# Mutating a minibinder against a bacterial CYTH domain-containing protein

The target was a bacterial CYTH domain-containing protein.

Target sequence: MIQESRINHTRTVSTSLEREIKLRFASPIEAKSVILSIGATPVRPRRLQRDHVLDTSKQTLHQDCSVLRVRIEPRESRLTFKGPPQSSTMKLREEIELTVEDGSALLRVLERVGFHVAFRYEKYREEFNWKDVIIALDETPIGTFVELEGTENSIHMAADRLGRTPSDYVTKSYHTLFIQHCESSHLEDTHMLFGNLQ

Starting binder: GLRVEYTWTLENPTPEEVEEAAEFIKEALEPRGLYEKGEMMAKIFLVWAKDFPKIEVTARGPYIEEERRERLRRQ

The predicted pose of the binder on its target:
């Protein structure tokens, strides 16, 4: 079974989630207590994610509304490319992902082909399921957030069960939230890392 | 929206198998006019594959999502 042991092709069809929002919480302990109280079940354990957003010196990817990211986790690393949002929907982006064991080596390869790390961020993430909603508990250097991914209606239901209303919804990226945090706190940090915020 | 996910797991691949996976990477980005980015990703993959004997490649194509959009437009 030489073919089977050398190449393994898998085709998976999954439903793309239409929306994502963030909700701010006072602490990870409070957030997890509320998440469990509504009957959500754990699906991925709490783990450190170290993310590296890459670009060329001419910022070619940023100018093309594209993302190249290396995410390093304890058991695996991933290189992810996301193409620009399609002009008609802003909901659809092409994605290619490579899963590898050694993300630090991957970063060295990327430097040799002309990329550099333009933005780094860290967070602890624990993931839960509630009905058709993916709930992510994020502990970040700028605070505790809960992300909800799902359909618009299911996100509203989950947020309501978590004690939140649409006025609480945050749709900004962590990069934007970090920039705003640094401006309001008069910080000049360029990366969202646990060791940098004082 | 529906996304089609293709996963290749390569263990000690032959040069032909590496080339096939690189072509898939390029094709996943071709339909949206992302030829340069597809070539970029394929180049990264080819450099990477030299040093690492086990690789998992996942591409999420827009193919199913485009058909979903077509259906929604008719409704």

All structures were modelled, and all effects on binding were predicted from those models rather than measured.

1. In our computational screen, V57N was predicted to weaken binding relative to the starting design, our initial reference. Neither had a reliable pose, so contacts could not explain why. Position 57 lay in the binder's second strand, and asparagine generally suits strands less well than valine.

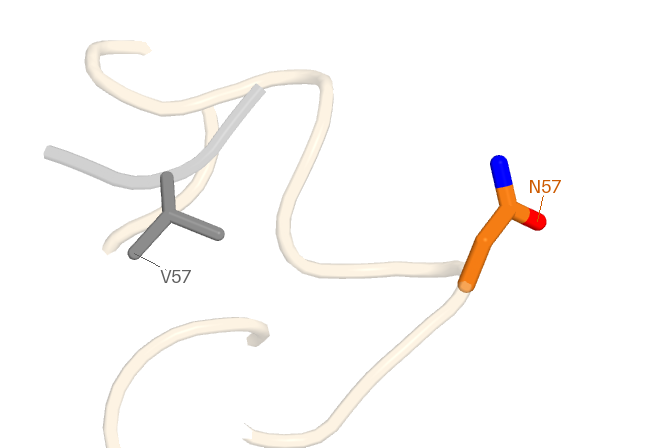
V57N, with the old side chain gray and the new one orange; target residues, blue in these close-ups, are too distant to appear here. These views use one predicted model apiece and draw its polar contacts as dashes; the text follows the consensus of the predictions, so the two can differ.

2. The binder with L10S was expected to bind less avidly than the reference. Its placement remained uncertain, though putting a small polar serine in the first strand may have cost hydrophobic packing.

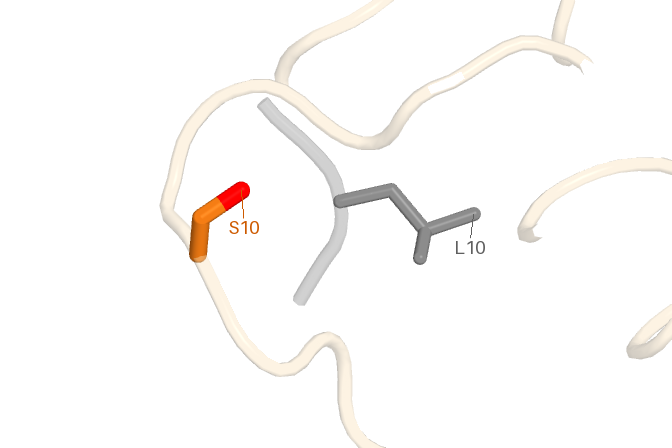
L10S, with no target residue close enough to draw.

3. Carrying L34H, the modelled complex appeared less stable than the reference. This mutation made a binder loop residue more polar, but without a dependable pose, no particular contact could be blamed.

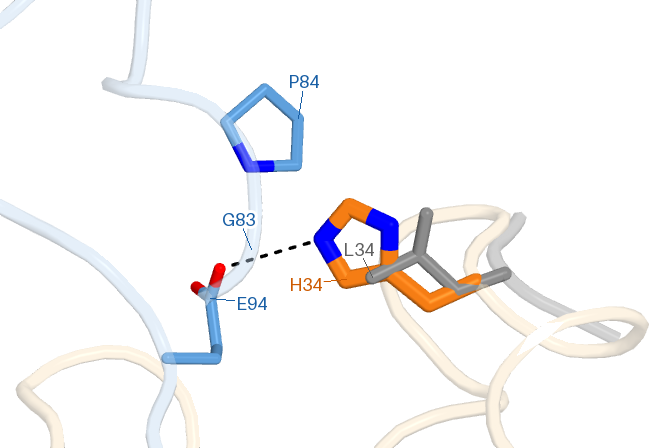
L34H beside target G83, P84 and E94.

4. V47E was predicted to strengthen binding greatly and became the reference. The binder now took a well-defined pose, with E47 in its second helix resting against target V109 and V113 and forming a salt bridge with target R112. Glutamate plausibly suited this spot by offering a short hydrocarbon stem to the valines and a negative tip to the arginine.

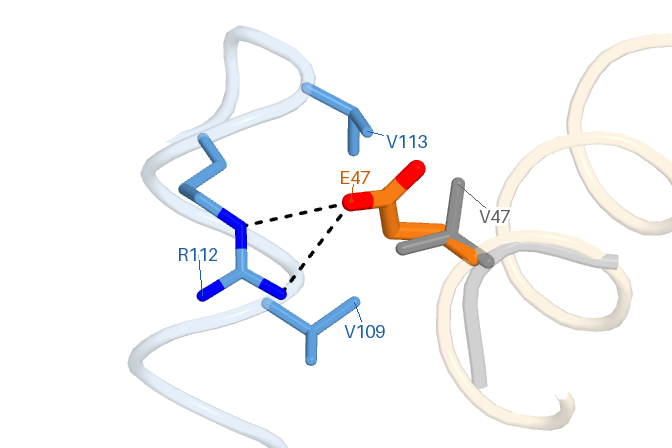
V47E with target V109, R112 and V113.

5. The binder with I25W/W48Q/R60H was expected to bind far less avidly than the reference, and could no longer be placed reliably. Beforehand, I25 in the first helix had grazed target I96, and W48 in the second helix had covered target V100, D102, A105 and L106. R60, in the second strand, had paired backbones with target E95 and formed salt bridges with E95 and E97. Added bulk, lost hydrophobic surface or lost charge could each have been responsible.

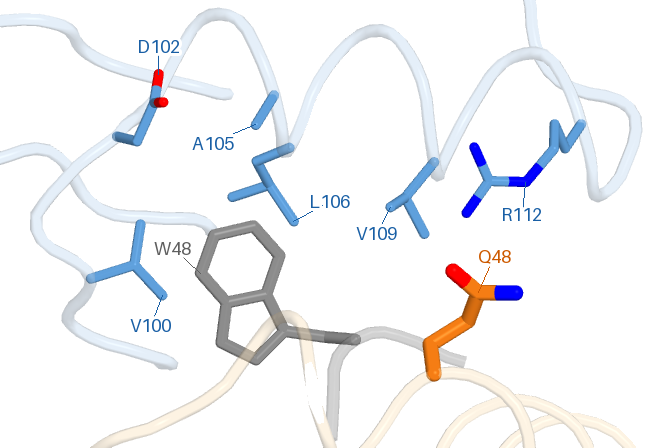
W48Q with target V100, D102, A105, L106, V109 and R112.

6. With W8F, the modelled complex appeared far less stable than the reference. Both aromatic rings, projecting from the binder's first strand, lay against target I7 and H9, so the contacts did not explain the drop.

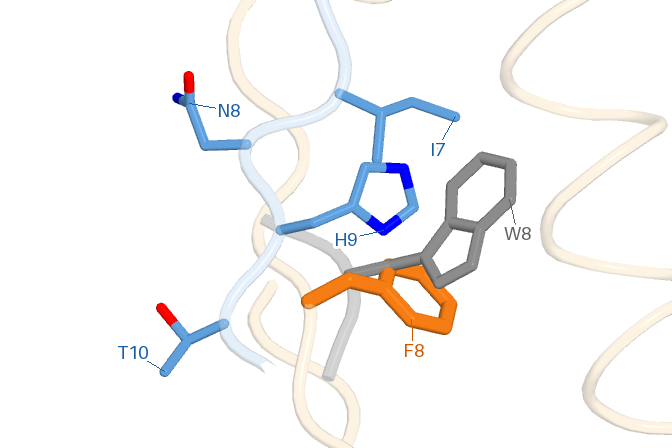
W8F with target I7, N8, H9 and T10.

7. In our screen, M40V/I44F/Y63V was predicted to weaken binding sharply, leaving no trustworthy pose. In the reference's second helix, M40 had met target F81 and F115, and I44 had met target L79 and L110. The binder's loop residue Y63 had only brushed target R11 and V13. Reshaping the helix's hydrophobic face may have spoiled its fit, although no mutation was tested separately.

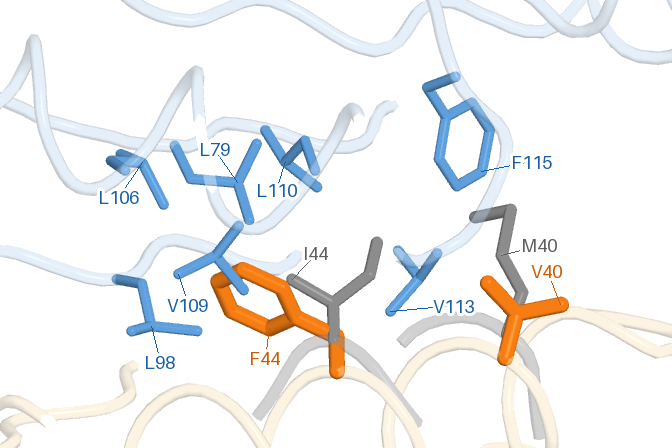
I44F and M40V with target residues including L79, L110 and F115.

8. The binder with W8F/D51V/Y63E was expected to bind more avidly, and all three mutations passed into the reference. F8 kept the contacts with target I7 and H9. In the second helix, V51 lightly touched target A105 and V109, where aspartate had lacked a steady partner, while E63 gave up tyrosine's faint contacts. Elsewhere, binder Y6 gained packing with target I2 and H9, and binder E20 with target I7, but binder residues 9 to 11 lost packing and backbone hydrogen bonds along target R6 to N8. Since W8F alone had fared badly, its companions apparently compensated, perhaps by bringing valine to a nonpolar patch.

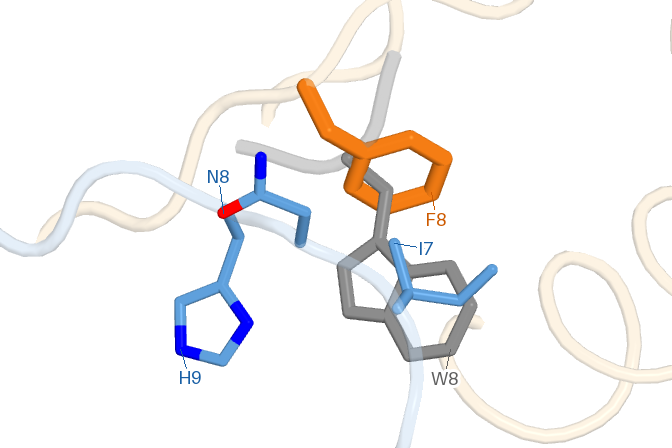
W8F with target I7, N8 and H9.

9. Carrying I44W, the predicted complex appeared far less stable than the reference. Isoleucine had contacted target L79 and L110; tryptophan kept L110, left L79 and reached L68, V113 and F115. Binder W48 and I55 also gained contacts, but binder L29 lost target F81, and binder K37 lost its packing against target L61 and D64. The large ring may have wedged the second helix out of position.

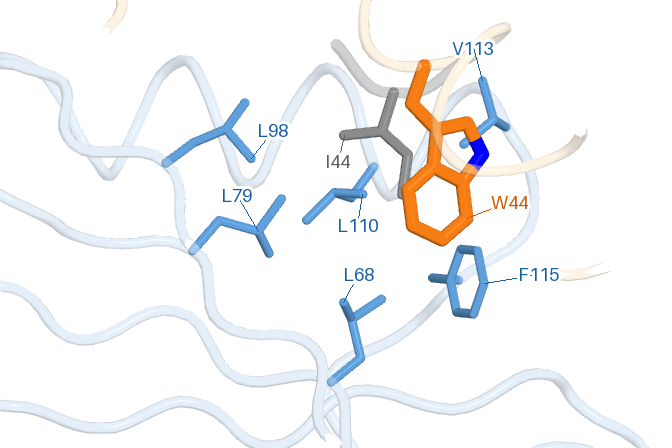
I44W among target L68, L79, L98, L110, V113 and F115.

10. E70H was predicted to weaken binding greatly. E70, in the binder's third helix, had leaned on target Q3, whereas the histidine variant had no reliable pose. That modest contact hardly accounted for so large an effect.

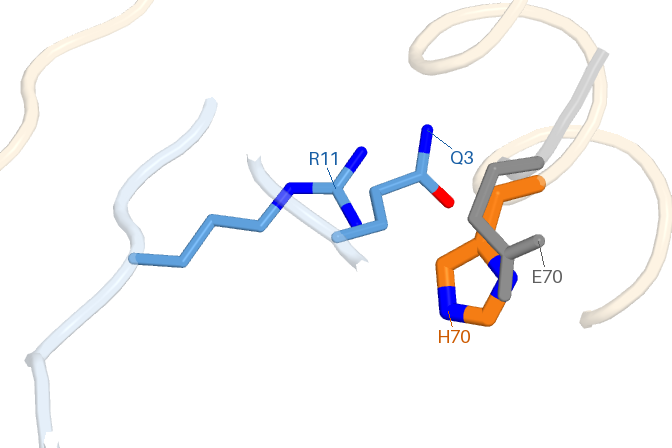
E70H with target Q3 and R11.

11. The binder with E47I was expected to bind far less avidly than the reference. E47 had touched target V109, and isoleucine added target V113, but binder K43 lost V113 and binder W48 lost V109. The salt bridge to target R112 was already absent from this reference, so breaking it was an unlikely cause. Valine and isoleucine both fared far worse than glutamate here, suggesting that a nonpolar side chain branched near the backbone suited this helical position poorly.

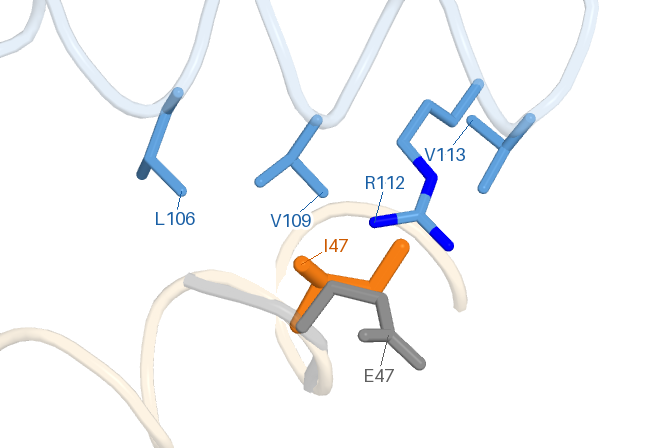
E47I with target L106, V109, R112 and V113.

12. With W48L, the modelled complex appeared more stable, and this variant became the reference. Tryptophan had spread across target L79, L98, V100, L106 and V109, while leucine touched only L106 and V109. Binder I44 exchanged target L79 for F115, and binder F24 and K43 lost target S5 and V113, respectively. A compact, helix-friendly leucine may have seated the helix more comfortably despite covering less of the target.

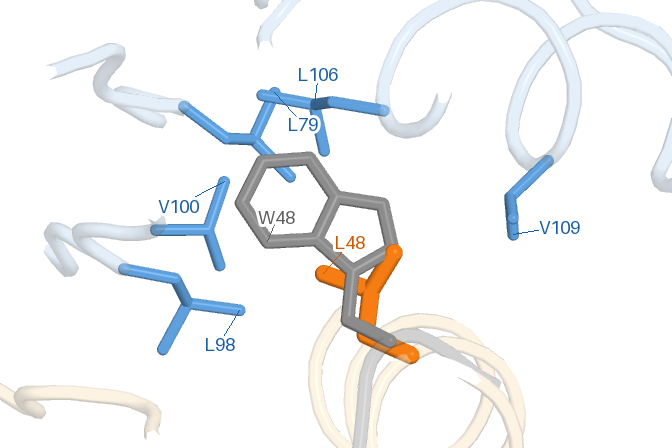
W48L with target L79, L98, V100, L106 and V109.

13. In our screen, I64W was predicted to leave binding about unchanged, and it was not kept. Neither residue at this loop position held a steady target contact. Binder E63 and E67 gained salt bridges with target R11, and binder F24 reached target H9, while binder G1 lost its backbone hydrogen bond with target S16.

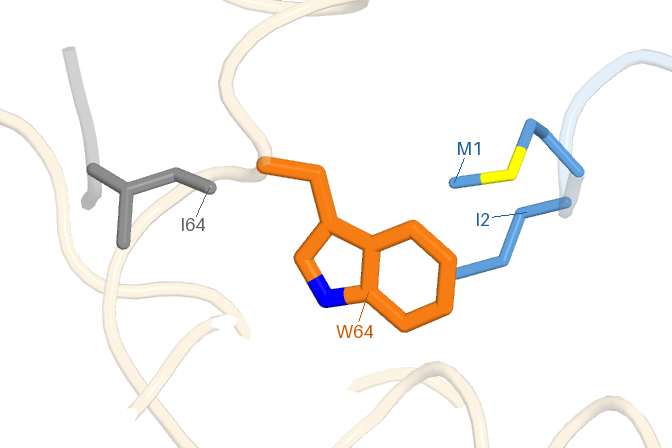
I64W near target M1 and I2.

14. The binder with E56L was expected to bind about as avidly as the reference, which stayed in place. Both versions of this second-strand residue made a backbone hydrogen bond with target T99. Leucine added packing against that threonine, and binder F24 and E70 picked up target S5 and Q3, but backbone pairing seemed to be this position's main job.

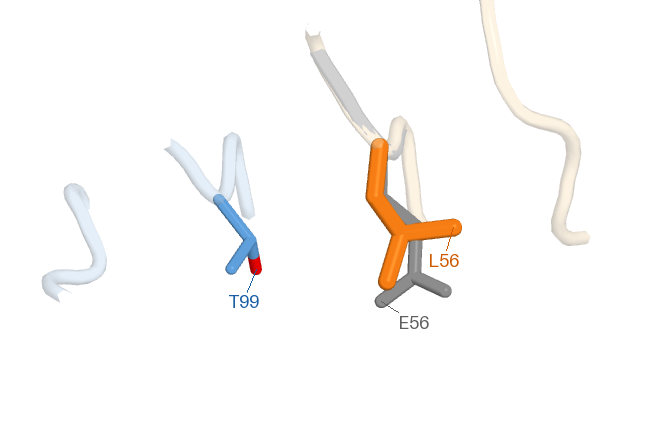
E56L beside target T99.

15. Carrying E17F, the modelled complex appeared about as stable as the reference, so E17 was retained. In the binder's first helix, phenylalanine turned a glancing contact with target I7 into fuller packing. Binder F8 and E20 already lay against that isoleucine, perhaps leaving little to gain.

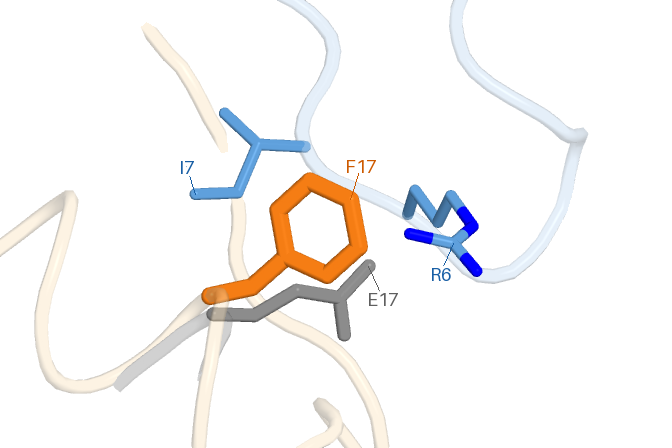
E17F with target R6 and I7.

16. E67R was predicted to make little difference to binding and was not carried forward. This third-helix glutamate had just grazed target R11, and arginine found no lasting partner, which may be why the charge reversal was tolerated. Elsewhere, binder E20 gained a hydrogen bond to the backbone of target R6.

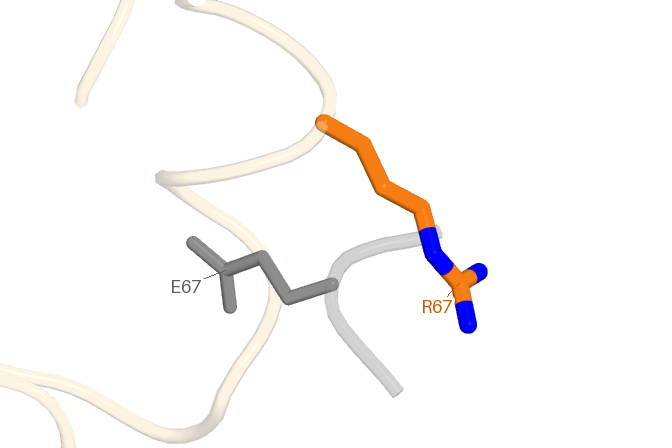
E67R, with no target residue close enough to draw.

17. The binder with I64F was expected to bind about as avidly as the reference and did not replace it. Unlike isoleucine, phenylalanine reached target I2. Binder P62 also met target E94, and binder E67 formed a salt bridge with target R11, while binder G1 again lost its bond to target S16. Neither aromatic mutation had helped, suggesting that this loop position was peripheral.

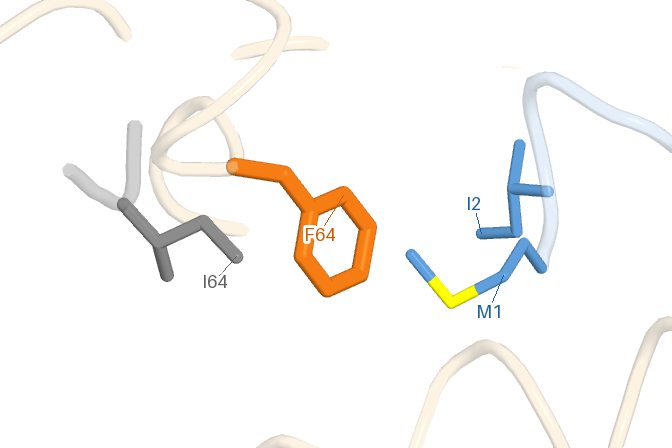
I64F near target M1 and I2.

18. With M40Y/M41V/T58H, the predicted complex appeared far less stable than the reference. In the second helix, Y40 kept target L61 and F115 but lost F81, while V41 kept target F81 and I96 but lost L98. H58 preserved the second strand's backbone hydrogen bond with target E97, and binder F24 gained target S5 and H9. The flexible methionines may have fitted this hydrophobic surface better, though a cost from T58H could not be excluded.

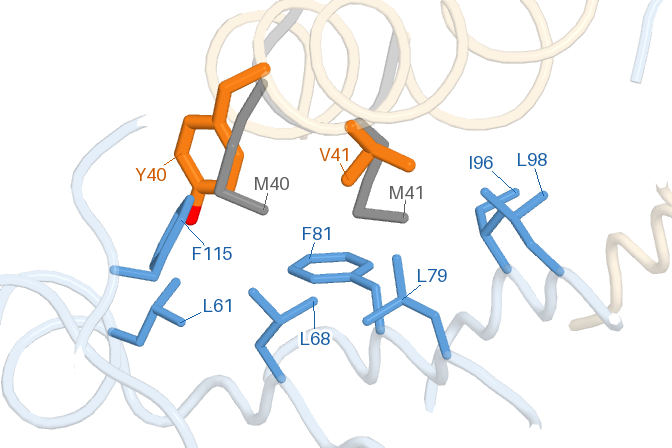
M41V and M40Y with target residues including L61, F81, I96, L98 and F115.

The best design overall was variant 12, which carried W8F/V47E/W48L/D51V/Y63E. It had a confidently modelled interface and was predicted to bind far better than the start.

Final binder: GLRVEYTFTLENPTPEEVEEAAEFIKEALEPRGLYEKGEMMAKIFLELAKVFPKIEVTARGPEIEEERRERLRRQ

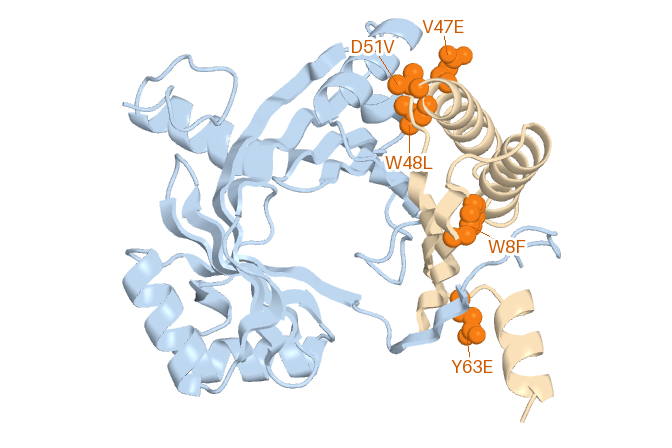
The final complex, with the target pale blue, the binder pale orange and side chains that differ from the start as orange spheres.

For this target, the predictions favored a binder that paired strands with two stretches of its backbone. Binder G1, R3, E5 and T7 hydrogen-bonded along target S16 to T10, with aromatic Y6 and F8 covering target I7, H9 and R11. Binder E56, T58 and R60 paired with target T99, E97 and E95. Positive side chains complemented the target's acidic residues: binder R32 met E94, K37 met D64, and R60 met E95 and E97, although none was tested alone.

The predictions also favored a helix of moderately sized hydrophobic residues against the target's nonpolar surface, including F81, L98, L106, V109, L110 and F115. On the binder, that meant methionines at 40 and 41, isoleucine at 44, leucine at 48 and valine at 51, with the clearest evidence at 44 and 48. They favored keeping glutamate at binder positions 47 and 70, and, less certainly, nonpolar residues at 10, 34 and 57. They argued against tryptophan at 44 or 48, valine or isoleucine at 47, and W8F without its accompanying mutations. Extra hydrophobic contact at binder positions 17, 56 or 64 brought no clear predicted benefit.